Interviewer: The target is a BACON domain-containing protein from Sphingobacteriaceae: MKKVTRWMALSLAVALIVSVSSCKKDKDSPNGTHKIVYKAEISGGGQISTAIFTNAQGDQTTQTDVNTTTWTSAELTIPESVQVIGFGCSGSGATASSTLKIQIYVDGNLVKENTGTGTILTASTTYSF

The starting antibody Fv, numbered sequentially along each chain, is: VH: EVQLVESGGGLVQPGGSLRLSCAASGFTFSSYAMSWVRQAPGKGLEWVSVIDTDGSTYYADSVKGRFTISRHNSKNTLYLQMNSLRAEDTAVYYCARDKYGFDVWGQGTTVTVSS VL: DIVMTQSPSFLSASVGDRVTITCRASQGVAIWVAWYQQKPGKAPKLLIYAAIFLQSGVPSRFSGSGSGTEFTLTISSLQPEDFATYYCQQGYDDDKPTFGQGTKLEIK

Co-folded model of the target and the binder:
């Protein structure tokens, strides 16, 4: 397991506070929302350690200590006023051939995908509405 | 309003000492790591030192053994004690708050080391 | 120390151009890269954090990409106020969070 850096640790603290507030404030909008799911998968062995993604307020949520080969976010309801969403993921691969694939789904459709390869696995992507 | 204000810069002779201060306001100072960054005239940014929330300190090799970073959390103040100053320490010195990167900077204070 | 090398060191471009600045790390730094803008006589301003996320108050023409060792800052349609020097920084080694050497962007 990689050490949590200050940038990662500080992100987690901010993300936890925002996530709690977001869950209590999830509002249905009859017009102008999107359903977002973020997904990550390692092939060839390894573990996902960290995921960071745009939450329903347009801020960022960080999850650490994921420690699995796959990870999927909760479905987020994001208002159309959020113009750009992002997803980043890091982990470790068992071999130099290990891969990390990340995906952004918008309203059930895959709109972005990216990969990283190696014993240090990273990938990131953004989507603009 | 989140704000950082540096002070204590000035003209000093080689071998001299100077103490910089950075007054913080508008946020919970004790919850953030704090850094000093310097910029020599016409040059790029150089990270100098950081103090973490637990009091751990780290330094660039160019200043290690000569500079000491410290903080006083109840006064919302960051310090940089600079000893054995050299001409190459001449720079604008910024303090910065660490949040996903350095998200808040002061205006800088100028240190000139010259005979 | 992790060395961050920016390319190009100097760039001249016209209003409306798409501008790309790259930053290469001497080892993998995951997604822990920030980008800064600095105008003459001013403190730096954070633009991008965690390689891809736009800091609050930064115009949407700025975007970041990359992970591992290669990172890119893009300005999609250059404006006159974007004349500045740009720096990348890694925070993967948070005991020595080093900066790139800078890229000076001039408007033709």
């Amino acid at each position: 397991m990689k050490k949590v850096t200050r940038w990662m640790a500080l992100s987690l603290a901010v993300a936890l506070i925002v996530s709690v507030s977001s869950c209590k404030k999830d509002k249905d909008s009859p017009n102008g929302t999107h359903k977002i799911v973020y997904k990550a998968e390692i092939s060839g062995g390894g573990q996902i350690s960290t995921a960071i993604f745009t939450n329903a307020q347009g801020d960022q949520t960080t999850q650490t200590d994921v420690n699995t080969t796959t990870w999927t976010s909760a479905e987020l309801t994001i208002p159309e006023s959020v113009q750009v969403i992002g997803f980043g993921c890091s982990g470790s691969g068992a071999t130099a051939s290990s891969t990390l694939k990340i995906q952004i789904y918008v309203d059930g459709n895959l709109v972005k995908e990216n990969t990283g390869t190696g014993t240090i696995l990273t990938a990131s992507t953004t989507y603009s509405f | 309003e989140v704000q950082l204000v540096e002070s204590g810069g000035g003209l000093v002779q080689p071998g001299g000492s100077l103490r910089l201060s950075c007054a913080a306001s508008g946020f919970t100072f004790s919850s953030y790591a704090m850094s000093w960054v310097r910029q020599a005239p016409g040059k790029g940014l150089e990270w100098v030192s950081v103090i973490d929330t637990d009091g751990s300190t780290y330094y660039a090799d160019s200043v290690k053994g000569r500079f000491t970073i410290s903080r006083h959390n109840s006064k919302n103040t960051l310090y940089l004690q600079m000893n054995s100053l050299r001409a190459e320490d001449t720079a604008v010195y910024y303090c910065a708050r660490d949040k996903y990167g350095f998200d808040v900077w002061g205006q800088g204070t100028t240190v000139t080391v010259s005979s | 120390d992790i060395v961050m090398t920016q390319s190009p060191s100097f760039l001249s471009a016209s209003v409306g151009d798409r501008v790309t600045i790259t930053c290469r790390a001497s080892q993998g730094v995951a997604i822990w890269v920030a980008w800064y803008q600095q105008k003459p006589g001013k403190a730096p301003k954070l633009l991008i954090y965690a390689a891809i996320f736009l800091q609050s108050g930064v115009p949407s023409r700025f975007s970041g990409s990359g992970s591992g060792t290669e990172f890119t800052l893009t300005i999609s349609s250059l404006q006159p106020e974007d004349f500045a020097t740009y720096y990348c920084q890694q925070g993967y080694d948070d005991d020595k969070p080093t900066f790139g050497q800078g890229t000076k962007l001039e408007i033709k």

Designer: Every structure and binding effect here is computed rather than measured.

Interviewer: The first step combines heavy Y100E, light Y49F and light F53I. What happens?

Designer: Predicted binding is weaker, so the starting design stays. Originally, light Y49 hydrogen-bonds to target Q60, light F53 lies against target I52, F53, Q60 and G86, and heavy Y100 grazes the target around W7. The variant has no reliable pose, and the blame cannot be assigned to one mutation.

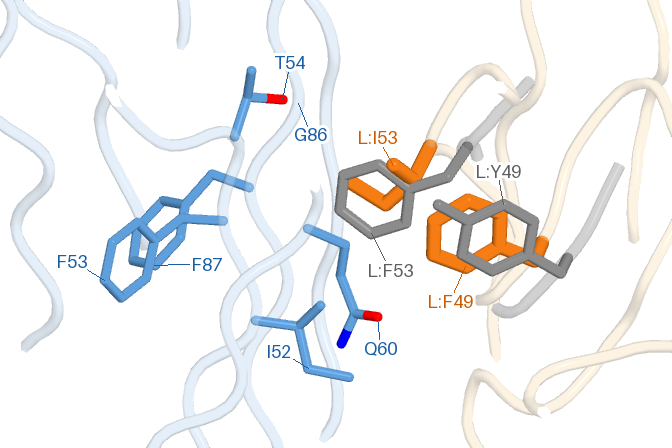
Light F53I and Y49F near target I52, F53 and Q60, with old side chains gray, new ones orange and target residues blue. Throughout, dashed lines are the polar contacts of just the one model drawn; the text follows the consensus of the predictions, so the two can differ.

Interviewer: What about light F53P alone?

Designer: It is predicted to be deleterious and is dropped. Proline removes the aromatic ring lying across the target's strands at I52, F53, Q60 and G86, and it restricts the loop's backbone. Either could matter, but the new contacts are uncertain.

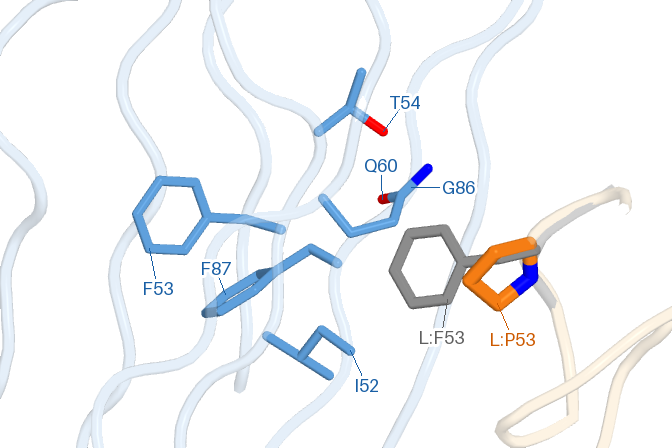
Light F53P, overlaid on the earlier design's pose, near target I52, F53, Q60 and G86.

Interviewer: And light D94T, in CDR-L3?

Designer: That is predicted to be neutral, and aspartate stays. Threonine gives up the salt bridge to target R6 and the contact with T5, but still hydrogen-bonds to R6 and now touches W7. Elsewhere, heavy Y100 engages target W7 and T62, and light W32 reaches target T50. These gains may offset the losses.

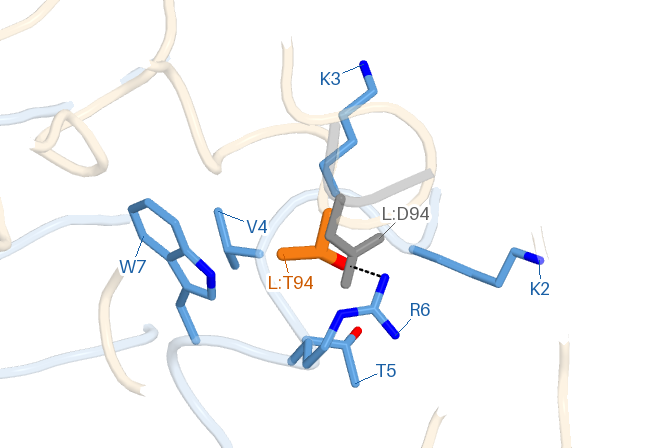
Light D94T beside target T5, R6 and W7.

Interviewer: How do heavy A33P, D98E and Y100R fare together?

Designer: Predicted binding is stronger, making this the best design so far. Heavy R100 forms a salt bridge with target D59, rests against Q60 and hydrogen-bonds to its backbone, whereas tyrosine makes only glancing contacts. Heavy E98 keeps the salt bridge to target R6 and trades a hydrogen bond to W7 for packing. Heavy P33, like alanine, only brushes target R6, while heavy D52 loses its packing there. The new charge pair is a plausible cause, though this step doesn't isolate it.

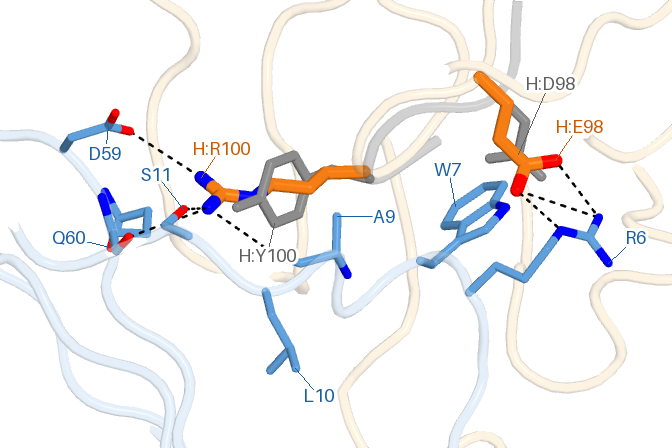
Heavy Y100R and D98E with target R6, W7, D59 and Q60.

Interviewer: What does heavy G101L do in that design?

Designer: It weakens predicted binding, so glycine remains. This CDR-H3 position sits at the edge of target W7. Leucine may crowd the site or disturb a backbone shape that glycine allows, but there is no dependable pose to check.

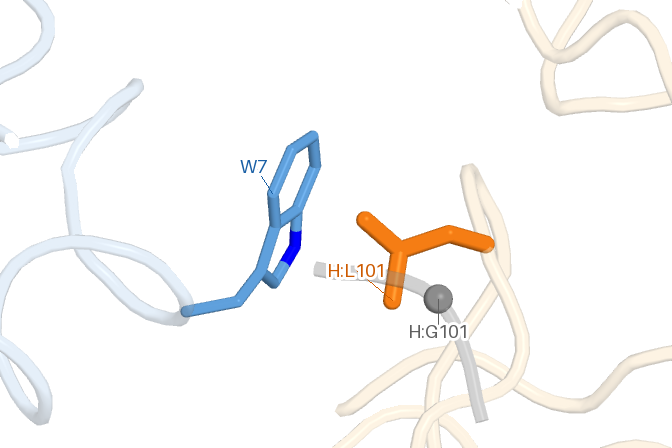
Heavy G101L next to target W7.

Interviewer: Suppose the tyrosine returns, with heavy R100Y?

Designer: The reversal is predicted to be deleterious. Tyrosine hydrogen-bonds to target T62, and heavy D52 regains its packing against target R6, but arginine's links to target D59 and Q60 disappear. This isolates a contribution from heavy R100, which stays. Its long, positive side chain probably suits the target's acidic D59.

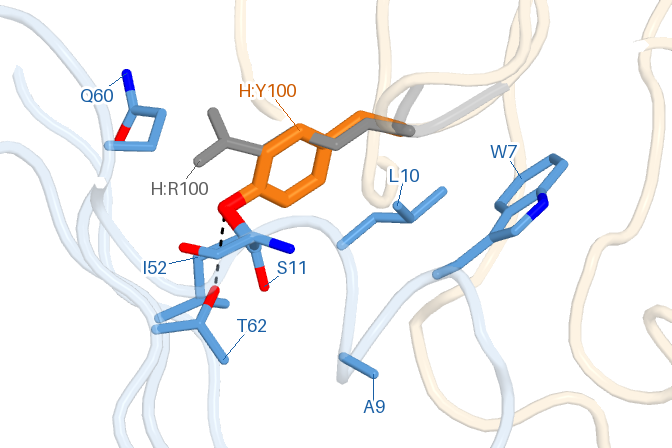
Heavy R100Y among target W7, Q60 and T62.

Interviewer: How does light F53T turn out?

Designer: Predicted binding is weaker, and phenylalanine is retained. The complex cannot be modelled with confidence, but a small, polar threonine is unlikely to cover target I52, F53 and G86 as the ring does. Lost coverage would fit the proline result too, and the combination containing isoleucine.

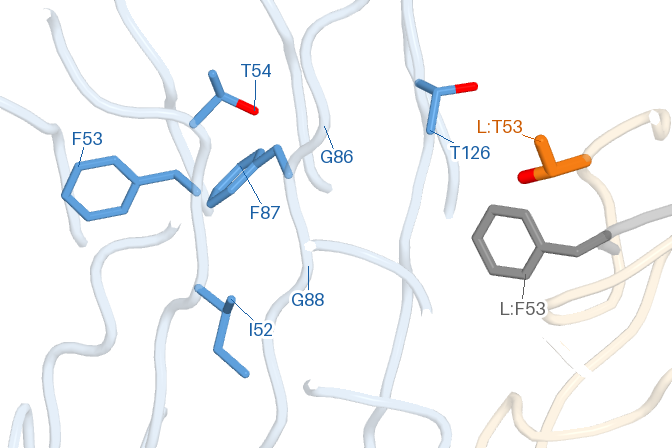
Light F53T facing target I52, F53 and G86.

Interviewer: What about light A50R, in the same loop?

Designer: It is predicted to be deleterious, so it is set aside. Alanine makes only faint contact with target I52. A long, charged side chain may fit poorly beside that hydrophobic residue, although its placement is unresolved.

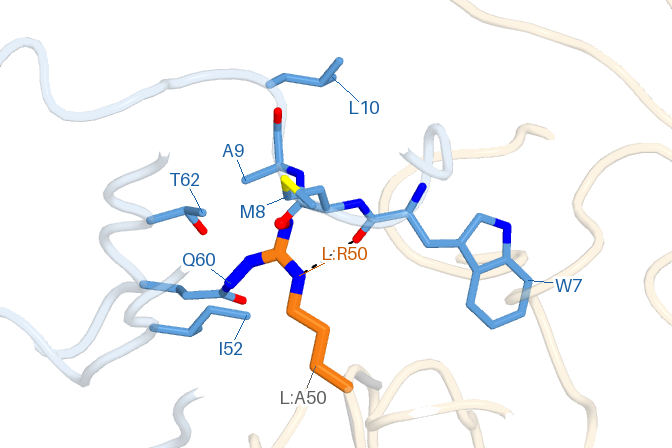
Light A50R with target W7, I52 and Q60.

Interviewer: The next step is light G91F. What is the result?

Designer: Weaker predicted binding, so it isn't kept. Phenylalanine reaches target W7, but glycine's backbone hydrogen bond to target T5 goes. Light A34 and Q89 also lose their contact with target W7, and heavy R100 its packing on target Q60. Heavy P33 and light W32 gain contacts with target R6 and T50, respectively, apparently too little to compensate. The ring seems to displace existing packing.

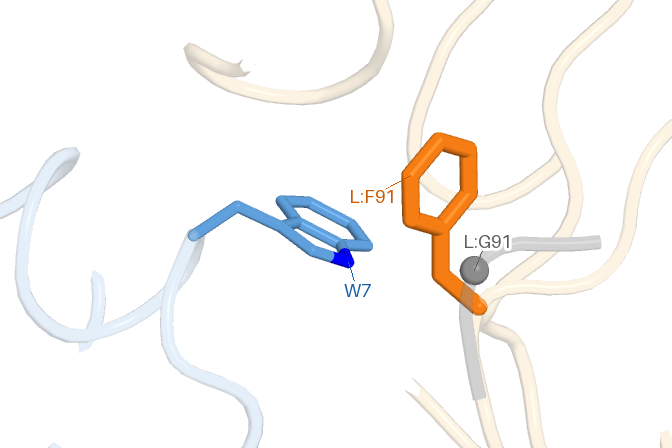
Light G91F beside target W7.

Interviewer: And light G91D?

Designer: This is also predicted to be deleterious, and glycine stays. No trustworthy pose shows whether the bond to target T5 survives. Since aromatic and acidic replacements both do worse, I infer there is little room for a side chain here.

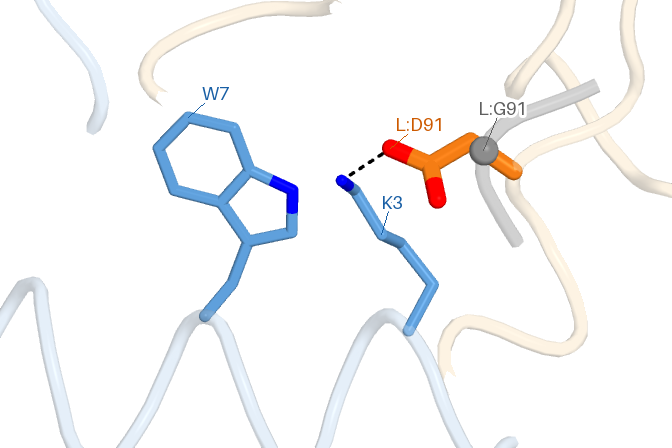
Light G91D near target K3 and W7.

Interviewer: What happens with light A30D, in CDR-L1?

Designer: It is predicted to be beneficial and joins the best design so far. Alanine hardly reaches target T122, while aspartate rests against it and hydrogen-bonds to target S90. Light Y92 loses its contact with target K2. A somewhat longer, polar side chain seems to suit the two hydroxyl-bearing target residues.

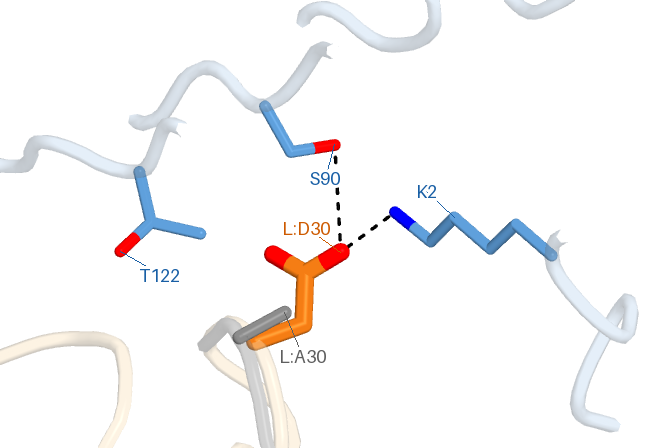
Light A30D with target K2, S90 and T122.

Interviewer: And next door, light I31L?

Designer: Predicted binding is much stronger, so leucine is carried forward. Isoleucine contacts target I52, and leucine keeps that contact while adding G88 and C89 on the target's strands. The two side chains are the same size, but leucine branches farther from the backbone, which probably fits this surface more closely.

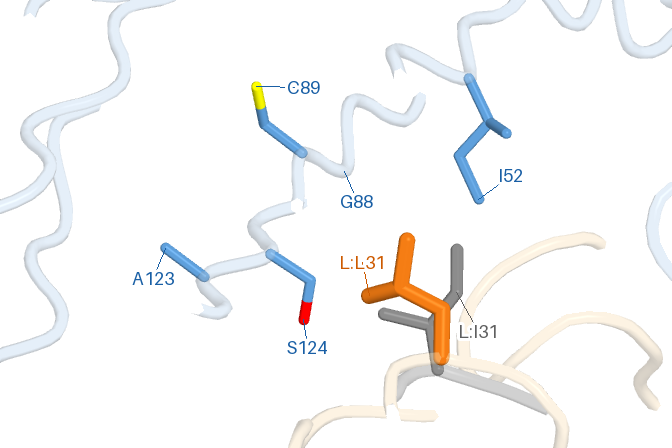
Light I31L beside target I52, G88 and C89.

Interviewer: How does light D30N compare with that design?

Designer: It is predicted to be neutral, so aspartate remains. Asparagine lies against target T122 without the hydrogen bond to S90. Light D94 gains a salt bridge to target K2, while light L31 loses target C89 and light Y92 loses target K3. Neither the negative charge nor that particular hydrogen bond looks essential at light position 30.

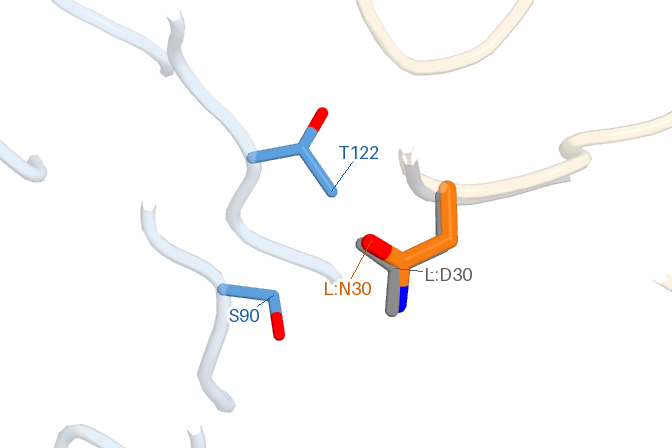
Light D30N near target S90 and T122.

Interviewer: What about heavy G101F with light D30A and W32L?

Designer: The combination is predicted to be strongly deleterious and is discarded. It puts bulk beside target W7, removes the side chain that bonds to target S90, and replaces the tryptophan covering target T5, W7 and M8. Earlier steps make the first two mutations suspect, but no credible pose emerges, and the effect of light W32L cannot be separated out.

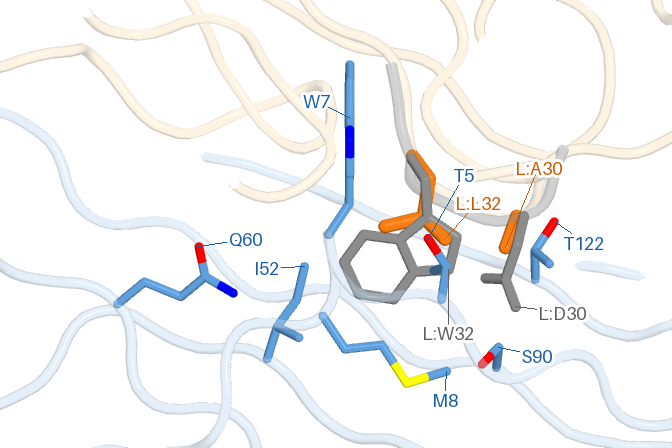
Light W32L and D30A, overlaid on the earlier design's pose, with target T5, W7, M8 and S90.

Interviewer: Which design is best overall?

Designer: The one carrying heavy A33P, D98E and Y100R with light A30D and I31L. Its predicted binding is much stronger than the starting design's, and its interface is modelled with confidence.

Its sequence is: VH: EVQLVESGGGLVQPGGSLRLSCAASGFTFSSYPMSWVRQAPGKGLEWVSVIDTDGSTYYADSVKGRFTISRHNSKNTLYLQMNSLRAEDTAVYYCAREKRGFDVWGQGTTVTVSS VL: DIVMTQSPSFLSASVGDRVTITCRASQGVDLWVAWYQQKPGKAPKLLIYAAIFLQSGVPSRFSGSGSGTEFTLTISSLQPEDFATYYCQQGYDDDKPTFGQGTKLEIK

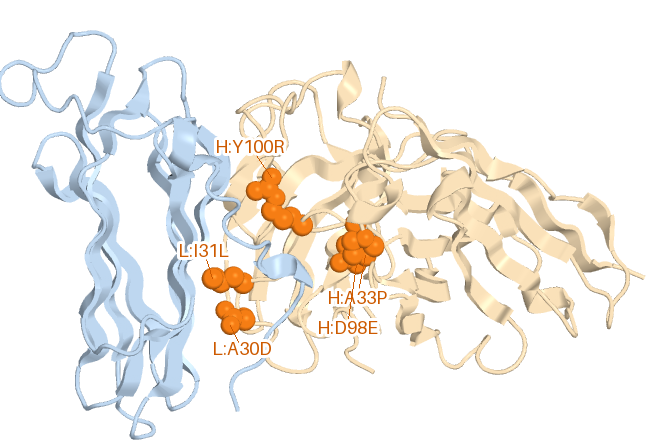
The whole final complex, with the target pale blue, the binder pale orange and side chains that differ from the start as orange spheres.

Interviewer: So what does this target want from a binder?

Designer: The predictions favor holding both its helix and its strands. At the helix, acidic heavy D52 and E98 and light D94 and D95 surround target R6, though threonine is tolerated at light 94. Target W7 nestles against light W32, A34 and Q89 and heavy E98.

On the strands, they favor hydrophobic side chains of matching shape: leucine at light 31 and phenylalanine at light 53, with light I52 packing alongside. Polar contacts complete the interface, including arginine at heavy 100 for target D59, aspartate or asparagine at light 30 near target S90 and T122, and hydrogen bonds from light framework residues 66 to 68 to target T122 and S124.

The predictions argue against removing the ring at light 53, putting arginine at light 50, or enlarging the glycines at heavy 101 and light 91, where staying small appears to preserve the fit around target W7.